# Nanobody edits at a helical surface of ClpB

Target, the Clp protease ClpB from Gammaproteobacteria (possibly a single domain): MAGPVVDLDVSDLEPPEPLLRTLAALKQLPEGHYLRMIHRMKPHLLYEHLPDLGFLADTREGRDGRCEVYLWREGDAAAAQAASQASAGLPPWRE

Starting nanobody: EVQLVESGGGVVQPGGSLRLSCVASRILGPGNIMAWYRQTPGNQRDWLATILAKGAADYADSVKGRFTVSRDNAKNTVYLQMNSLRPEDTALYYCRDVLGNYWGQGTLVTVSS

This is the structural model for those sequences.
């Protein structure tokens, strides 16, 4: 059974495509779900935009060394819990 | 549909500065994202900078520290301040409305001694 994750790998895309794809995915993100976005780096423009969109994020170092950004709607406790469980074994992103 | 018109290009010596403008035909809105690109003959357009409606910006490594993107939302205008220009900055410069995927016609910058 598919879990509450929506996966998006933007690690091979050039700017501004990672931002575009992530914003589109967040717009469609179902209640109770979180977005797991794989990137080459911490996406600072996205972070600047998140408060206006009503989303929260947690950025982790994935097992392959790539950046894993976990995103969910502010106030969505089920999504927040699922994101926390999914990321719990990963260290915080460096820098 | 949005029409974008770039201006401010010209001929400048290495080390010089230019300020490009991009004027939009209508109000761009609070979620608008604008970007600057440049293109040399026979090549794809290269991304240079992105700017959010509230002013947060990001840059390609090749121009970071030399180029600054800014905007005046009251005038529906985005700017690119280009300093410490080099011959390799010679190109046709475009602005783009990123979410709408609208492009201007471009403004030519030539950096030559």
């Amino acid at each position: 059974m598919a879990g509450p994750v929506v996966d998006l790998d933007v690690s091979d895309l050039e700017p501004p495509e990672p931002l575009l794809r992530t914003l589109a995915a967040l717009k469609q993100l179902p209640e109770g779900h979180y977005l797991r976005m794989i990137h080459r780096m911490k996406p600072h423009l996205l972070y600047e935009h998140l408060p206006d969109l009503g989303f929260l994020a947690d950025t982790r170092e994935g097992r392959d060394g790539r950046c894993e950004v976990y995103l969910w709607r502010e106030g969505d406790a089920a999504a927040a819990q699922a994101a926390s469980q999914a990321s719990a074994g990963l260290p915080p992103w460096r820098e | 549909e949005v029409q974008l018109v770039e201006s401010g290009g010209g001929v400048v010596q290495p080390g010089g500065s230019l300020r490009l403008s991009c004027v939009a035909s209508r109000i761009l809105g609070p979620g608008n994202i604008m970007a600057w690109y440049r293109q040399t003959p026979g090549n794809q357009r290269d991304w240079l900078a992105t700017i959010l409606a509230k002013g947060a910006a990001d840059y390609a490594d090749s121009v970071k520290g030399r180029f600054t993107v800014s905007r005046d939302n009251a005038k529906n205008t985005v700017y690119l301040q280009m300093n410490s220009l080099r011959p390799e900055d010679t190109a046709l410069y475009y602005c783009r409305d990123v979410l709408g995927n609208y492009w201007g016609q471009g403004t030519l910058v030539t950096v030559s001694s």

Residues are numbered sequentially along each chain, without an antibody numbering scheme. Every structure and binding outcome was computed, and none was measured.

The starting nanobody sat on a largely helical, leucine-rich site. Its Ile33 (CDR1) met target Leu19, its framework Trp47 met Pro15, and its Val98 and Leu99 (CDR3) met Pro16 and Leu20. CDR2 lay along target His44, Leu45, Glu48, His49 and Asp52. Each mutant was made from, and compared with, the best design so far, called the baseline.

## 1. Mutant P30R, G31W

The predicted verdict on P30R with G31W was improved binding. Neither original CDR1 residue had made steady contact. Arg30 formed backbone-mediated hydrogen bonds with target His49 and Asp52 and lay against Leu53. Trp31 packed among target Leu23, Leu26, Lys27, Leu53 and Phe55, a mostly nonpolar pocket suited to a large ring. Binder Ile33 and Leu99 also reached Leu23, while binder Thr50 left Leu45. Both edits were carried forward.

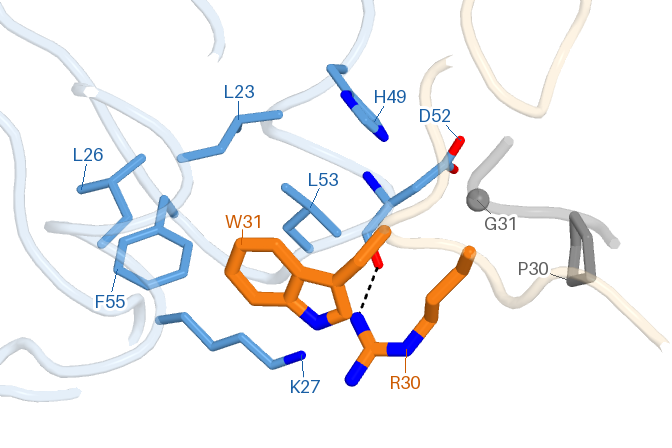
P30R and G31W, with old side chains gray, new ones orange and target residues, including Leu23, His49, Asp52 and Phe55, blue. Only one of the repeated predictions is pictured each time, with dashes for its possible hydrogen bonds; the text follows the consensus of the predictions, so the two can differ.

## 2. Mutant W31Y

W31Y was expected to weaken binding greatly. Tyr31 touched only target His49 and Leu53, giving up Leu23, Leu26, Lys27 and Phe55, and binder Arg30 lost both hydrogen bonds. The smaller, hydroxyl-bearing ring apparently fitted the pocket poorly and unsettled its neighbor. Trp31 was retained.

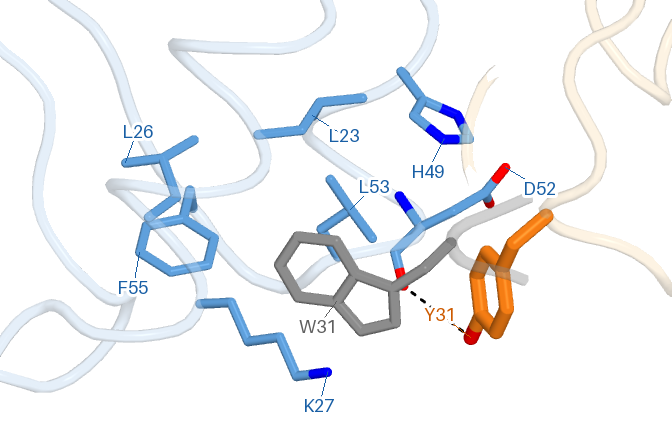
W31Y beside target Leu23, Leu26, Lys27, His49, Leu53 and Phe55.

## 3. Mutant I33L, A56S

After I33L and A56S, the modelled interface was plausibly more stable. Leu33 kept isoleucine's contacts with target Leu19 and Leu23. In CDR2, Ala56 had simply rested on target Glu48, whereas Ser56 hydrogen-bonded to it and touched Leu45. Binder Leu52 also gained target Leu19. Either the bond or better packing could have contributed, and both edits joined the baseline.

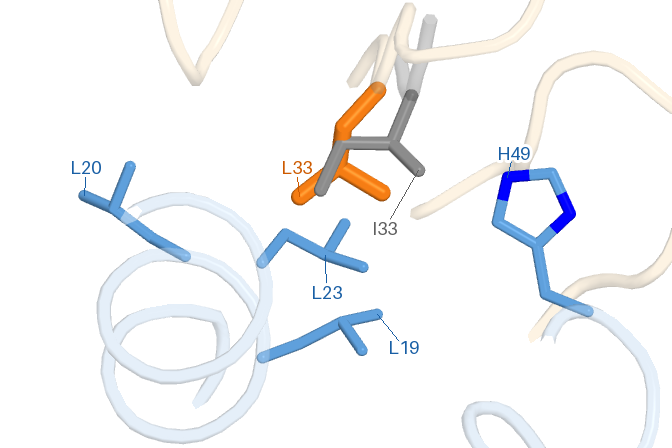
I33L with target Leu19, Leu20, Leu23 and His49.

## 4. Mutant R30W, V98W

Predicted binding placed R30W with V98W far below the baseline. No reliable pose emerged. Arg30 had bonded to target His49 and Asp52, and Val98 had packed against target Leu20. One or both tryptophans may have been too bulky, and the pair was discarded.

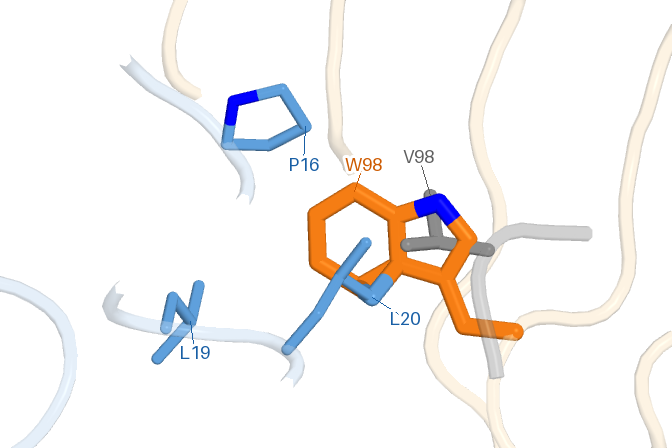
V98W near target Pro16, Leu19 and Leu20.

## 5. Mutant S56T

S56T was predicted to give a worse binder. Thr56 preserved the contact with target Leu45 and the hydrogen bond to Glu48. Binder Lys54 gained a bond to the Glu48 backbone, but binder Leu52 lost target Leu19. The extra methyl group may have shifted CDR2, although the contacts did not settle the cause. Ser56 stayed.

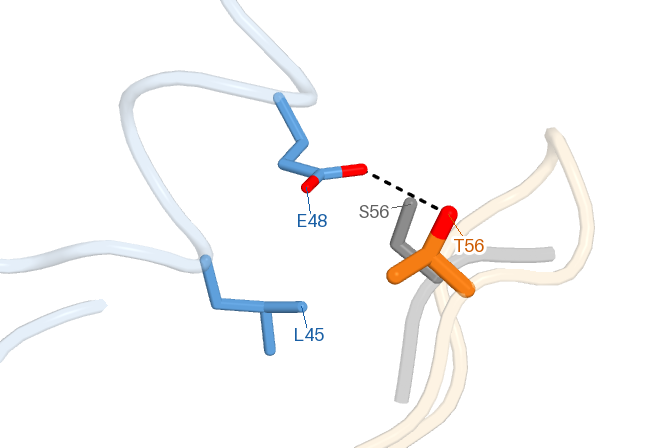
S56T beside target Leu45 and Glu48.

## 6. Mutant K54N

In silico, the affinity of K54N improved over the baseline. Lys54 in CDR2 had formed a salt bridge with target Asp52. The shorter, neutral Asn54 packed against His49 instead, and binder Val98 gained target Pro16. Exposed salt bridges often contribute little because water competes for both charges, which may explain why this one was dispensable. The edit was kept.

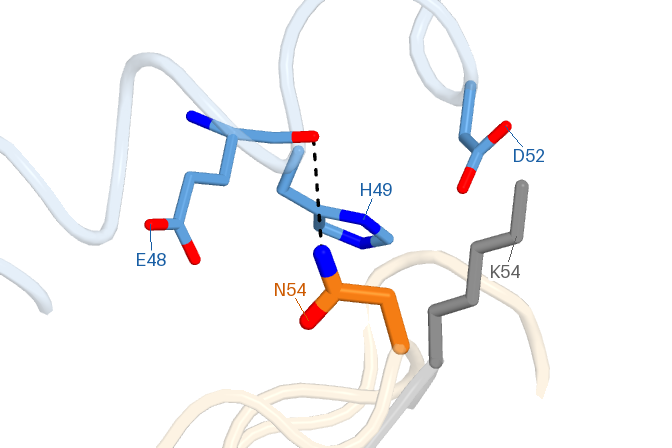
K54N with target Glu48, His49 and Asp52.

## 7. Mutant S56W

The computed verdict on S56W was reduced binding. Trp56 lay against target Leu45 and Glu48 but lacked serine's hydrogen bond, and binder Val98 lost target Pro16. Threonine had kept that bond and also fared worse, so crowding at position 56 was a likelier common cause. The baseline was unchanged.

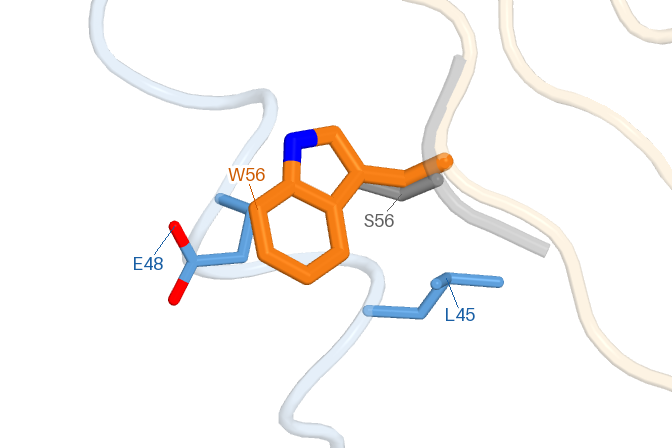
S56W beside target Leu45 and Glu48.

## 8. Mutant S56G, L99P

S56G with L99P was expected to strengthen binding. Gly56 gave up the bond to target Glu48 and only grazed Leu45. Pro99 held target Leu20 but released Leu23. Binder Leu33 added Leu20, while binder Trp47 lost target Pro16. The contacts alone did not explain the gain: glycine may have let CDR2 settle, or proline may have stiffened CDR3. Both edits were adopted.

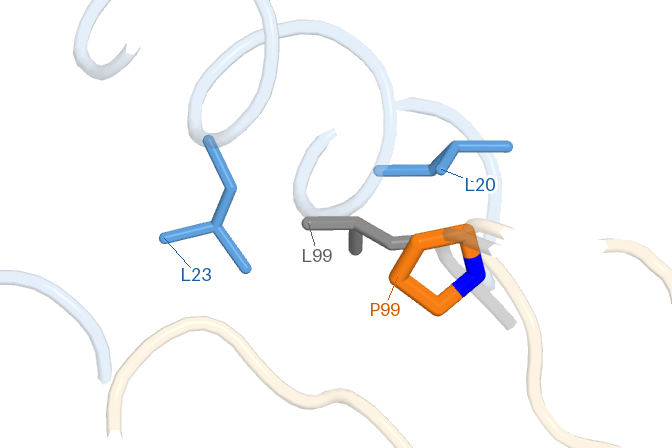
L99P with target Leu20 and Leu23.

## 9. Mutant R30M, P99V

With R30M and P99V, the modelled interface was about as stable as before. Met30 kept the backbone hydrogen bond with target His49 and touched Asp52, but lost the bond to Asp52 and the Leu53 contact. Val99 covered target Leu20 as proline had. Unless the edits offset each other, neither the charge nor the proline ring was essential. The baseline stood.

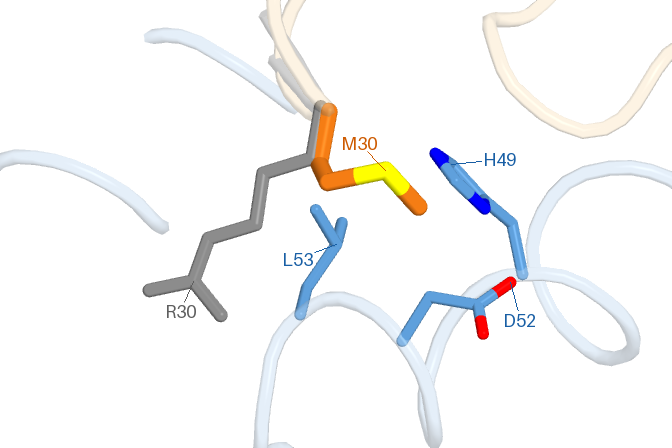
R30M near target His49, Asp52 and Leu53.

## 10. Mutant R96S

R96S fell far below the baseline in predicted binding. Arg96 in CDR3 had only brushed target Pro16, and Ser96 made no steady contact. Binder Val98 lost Pro16 while binder Trp47 gained it. These small shifts hardly explained so large a drop, so an effect on loop shape was possible. Arg96 remained.

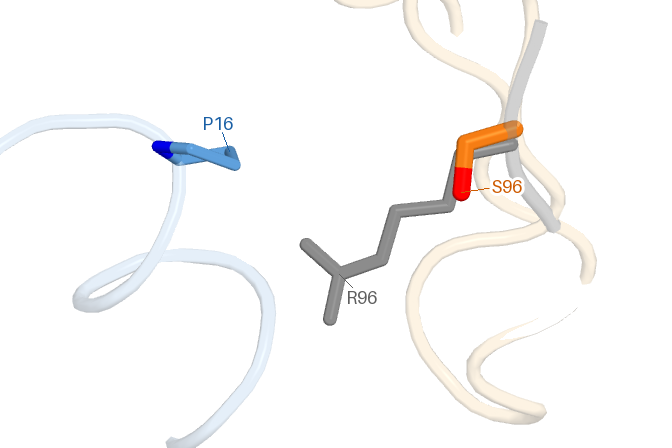
R96S near target Pro16.

## 11. Mutant W31D, D58N

W31D with D58N probably made a far worse binder, and modelling found no dependable pose. Binder Asp58 in CDR2 had scarcely reached target Leu45, whereas Trp31 had filled the pocket between Leu23 and Phe55. A short carboxylate suits that nonpolar space poorly, making W31D the likelier cause, though it was not isolated. Neither edit was kept.

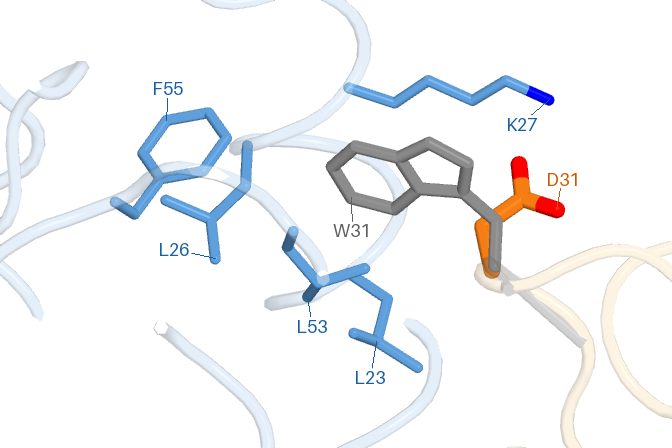
W31D laid onto the earlier design's pose, with target Leu23, Leu26, Lys27, Leu53 and Phe55.

## 12. Mutant W31E, L33Q

The computed affinity of W31E with L33Q declined sharply. The nanobody adopted a different pose. Glu31 left the tryptophan pocket for target Pro51. Gln33 abandoned target Leu19, Leu20 and Leu23 and hydrogen-bonded to target Asp58 and the Thr59 backbone. Making both CDR1 residues polar presumably removed the match to the leucine-rich surface. The mutant was set aside.

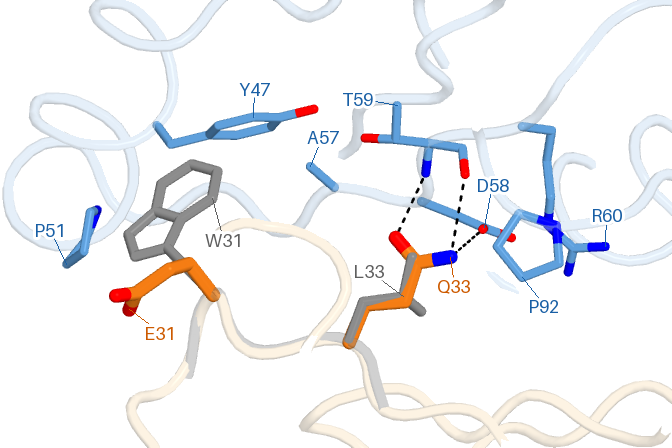
W31E and L33Q, with the old binder laid onto the new pose, near target Pro51, Asp58 and Thr59.

## 13. Mutant L52I, V98I

The predicted verdict on L52I with V98I was greatly reduced binding. Binder Ile52 kept target Leu45 and His49 and added Glu48, and Ile98 kept Pro16 and Leu20. Binder Asn54 traded His49 for a hydrogen bond to target Asp52, and binder Arg96 formed a salt bridge with target Glu17. The added contacts did not explain the decline, though isoleucine's branching near the backbone may have strained the fit. Both edits were dropped.

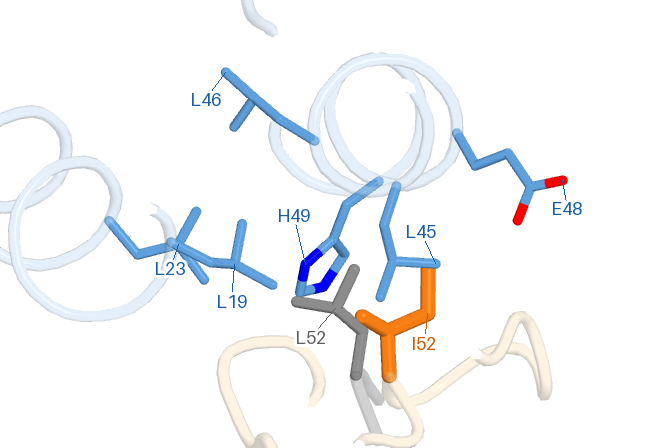
L52I among target Leu19, Leu45, Glu48 and His49.

## 14. Mutant R96P, V98L

R96P with V98L was expected to leave binding about unchanged. Pro96 lost arginine's marginal contact with target Pro16, while Leu98 covered Pro16 and Leu20 as valine had. Binder Trp47 also reached Pro16. Arginine was therefore replaceable in this combination. Proline may have supported the loop where serine could not, or Leu98 may have compensated. The baseline was retained.

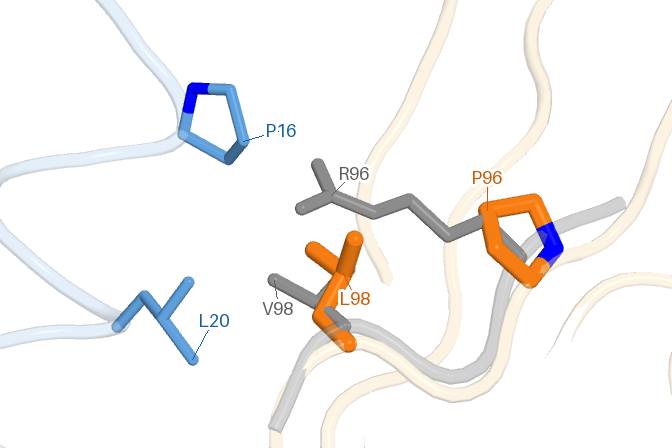
R96P and V98L with target Pro16 and Leu20.

## 15. Mutant D58M

The modelled interface after D58M was roughly as stable as before. Binder Asp58 had made only glancing contact with target Leu45, and Met58 packed against both Leu45 and Pro15. Extra nonpolar contact at this apparently peripheral position brought no clear benefit, and the edit was not adopted.

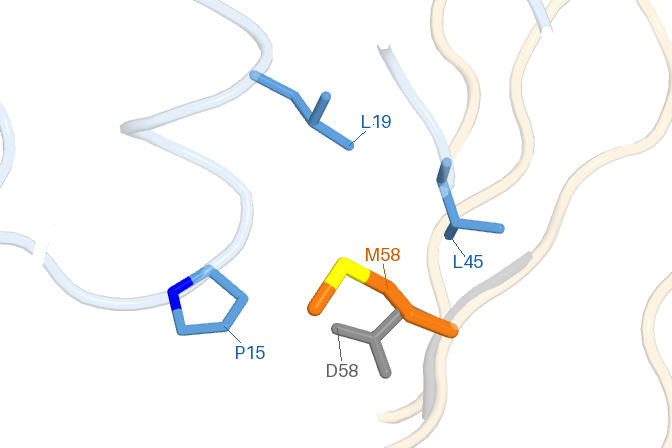
D58M near target Pro15, Leu19 and Leu45.

## 16. Mutant L33P, T50D

Predictions put L33P with T50D far below the baseline. The complex could not be modelled with confidence. Leu33 had spanned target Leu19, Leu20 and Leu23, and Thr50 in CDR2 had rested on target Pro16. Proline could have distorted CDR1, and aspartate could have placed a charge against nonpolar surface. Neither edit was carried forward.

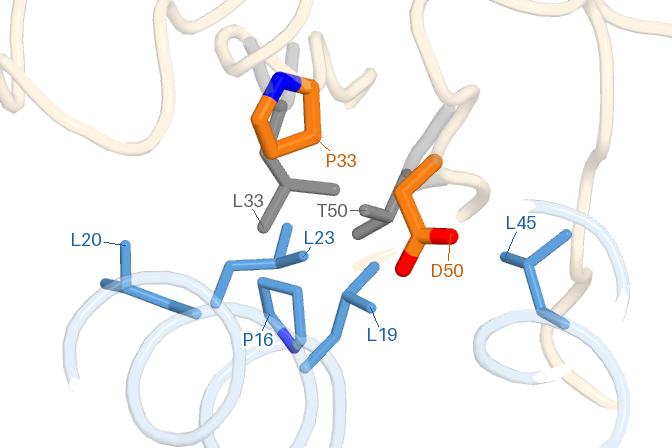
L33P and T50D with target Pro16, Leu19, Leu20, Leu23 and Leu45.

## 17. Mutant R30K, W31F

R30K with W31F was predicted to be a worse binder. Lys30 reproduced arginine's contacts with target His49, Asp52 and Leu53. Phe31 kept target Leu26, Lys27, Leu53 and Phe55 but missed Leu23. This suggested that the smaller ring underfilled the pocket, although lysine may also have contributed. The baseline held.

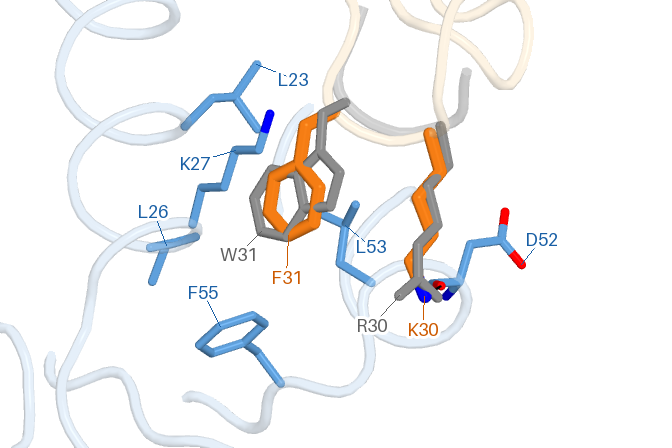
R30K and W31F beside target Leu23, Leu26, Lys27, Asp52, Leu53 and Phe55.

## 18. Mutant W31L, N54K

In silico, affinity dropped steeply for W31L with N54K. No convincing pose was obtained. The edits removed the large ring from the target pocket and replaced the asparagine that had packed on target His49. Lys54 had been compatible with this site in earlier baselines, which pointed to leucine being too small despite its nonpolar character. Both edits were rejected.

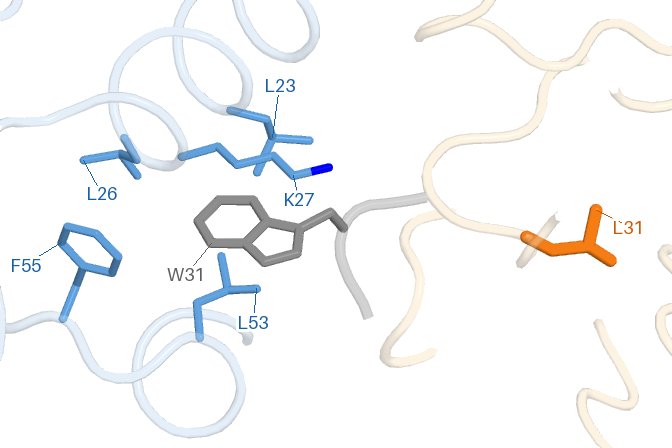
W31L laid onto the earlier design's pose, with target Leu23, Leu26, Lys27, Leu53 and Phe55.

## 19. Mutant W31Q, R96V

The computed verdict on W31Q with R96V was much weaker binding. The pose was again uncertain. Polar glutamine was unlikely to replace tryptophan's packing from target Leu23 to Phe55. Arg96 had barely reached target Pro16, yet its position had proved sensitive, so either edit could have been responsible. Neither was kept.

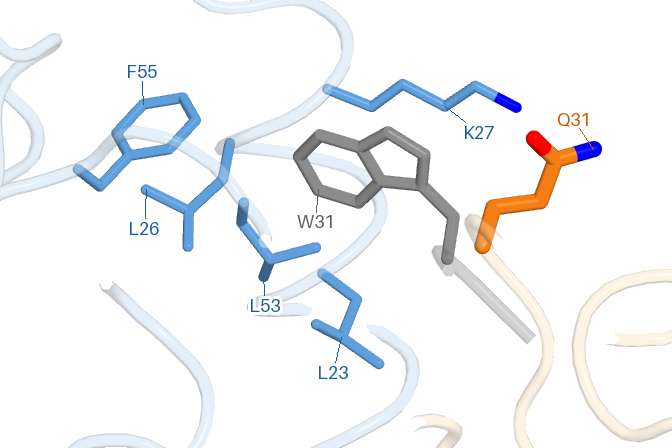
W31Q laid onto the earlier design's pose, with target Leu23, Leu26, Lys27, Leu53 and Phe55.

## The best design and what the predictions favor

The best design was mutant 8, carrying P30R, G31W, I33L, K54N, A56G and L99P relative to the start. Its predicted binding was far better than the starting nanobody's, and its interface was modelled with confidence.

Final sequence: EVQLVESGGGVVQPGGSLRLSCVASRILGRWNLMAWYRQTPGNQRDWLATILANGGADYADSVKGRFTVSRDNAKNTVYLQMNSLRPEDTALYYCRDVPGNYWGQGTLVTVSS

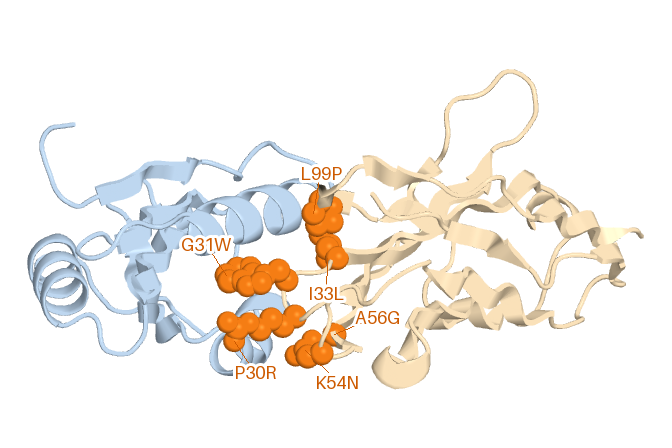
The final complex, with the target pale blue, the binder pale orange and side chains that differ from the start as orange spheres.

The predictions favored, above all, tryptophan at binder position 31, filling the pocket of target Leu23, Leu26, Lys27, Leu53 and Phe55. Every mutant that replaced it fared worse, although only tyrosine was tested alone. Beside it, they favored a long side chain such as arginine or methionine at position 30, with a backbone hydrogen bond to target His49, and an aliphatic residue at 33 across target Leu19, Leu20 and Leu23.

In CDR2, the preferred residues were leucine at 52 against target Leu45 and His49, asparagine over lysine at 54, and a small residue at 56. Binder Trp47 and Thr50 covered target Pro15 and Pro16. In CDR3, modest nonpolar residues suited position 98 (valine or leucine) over target Pro16 and Leu20, and position 99 (proline or valine) over Leu20.

The predictions argued against polar or charged residues facing the leucine-rich surface, threonine or tryptophan at binder position 56, and serine at 96. They also disfavored the pairs R30W with V98W, L52I with V98I, and L33P with T50D. Additional salt bridges, hydrogen bonds or peripheral contacts did not reliably improve predicted binding.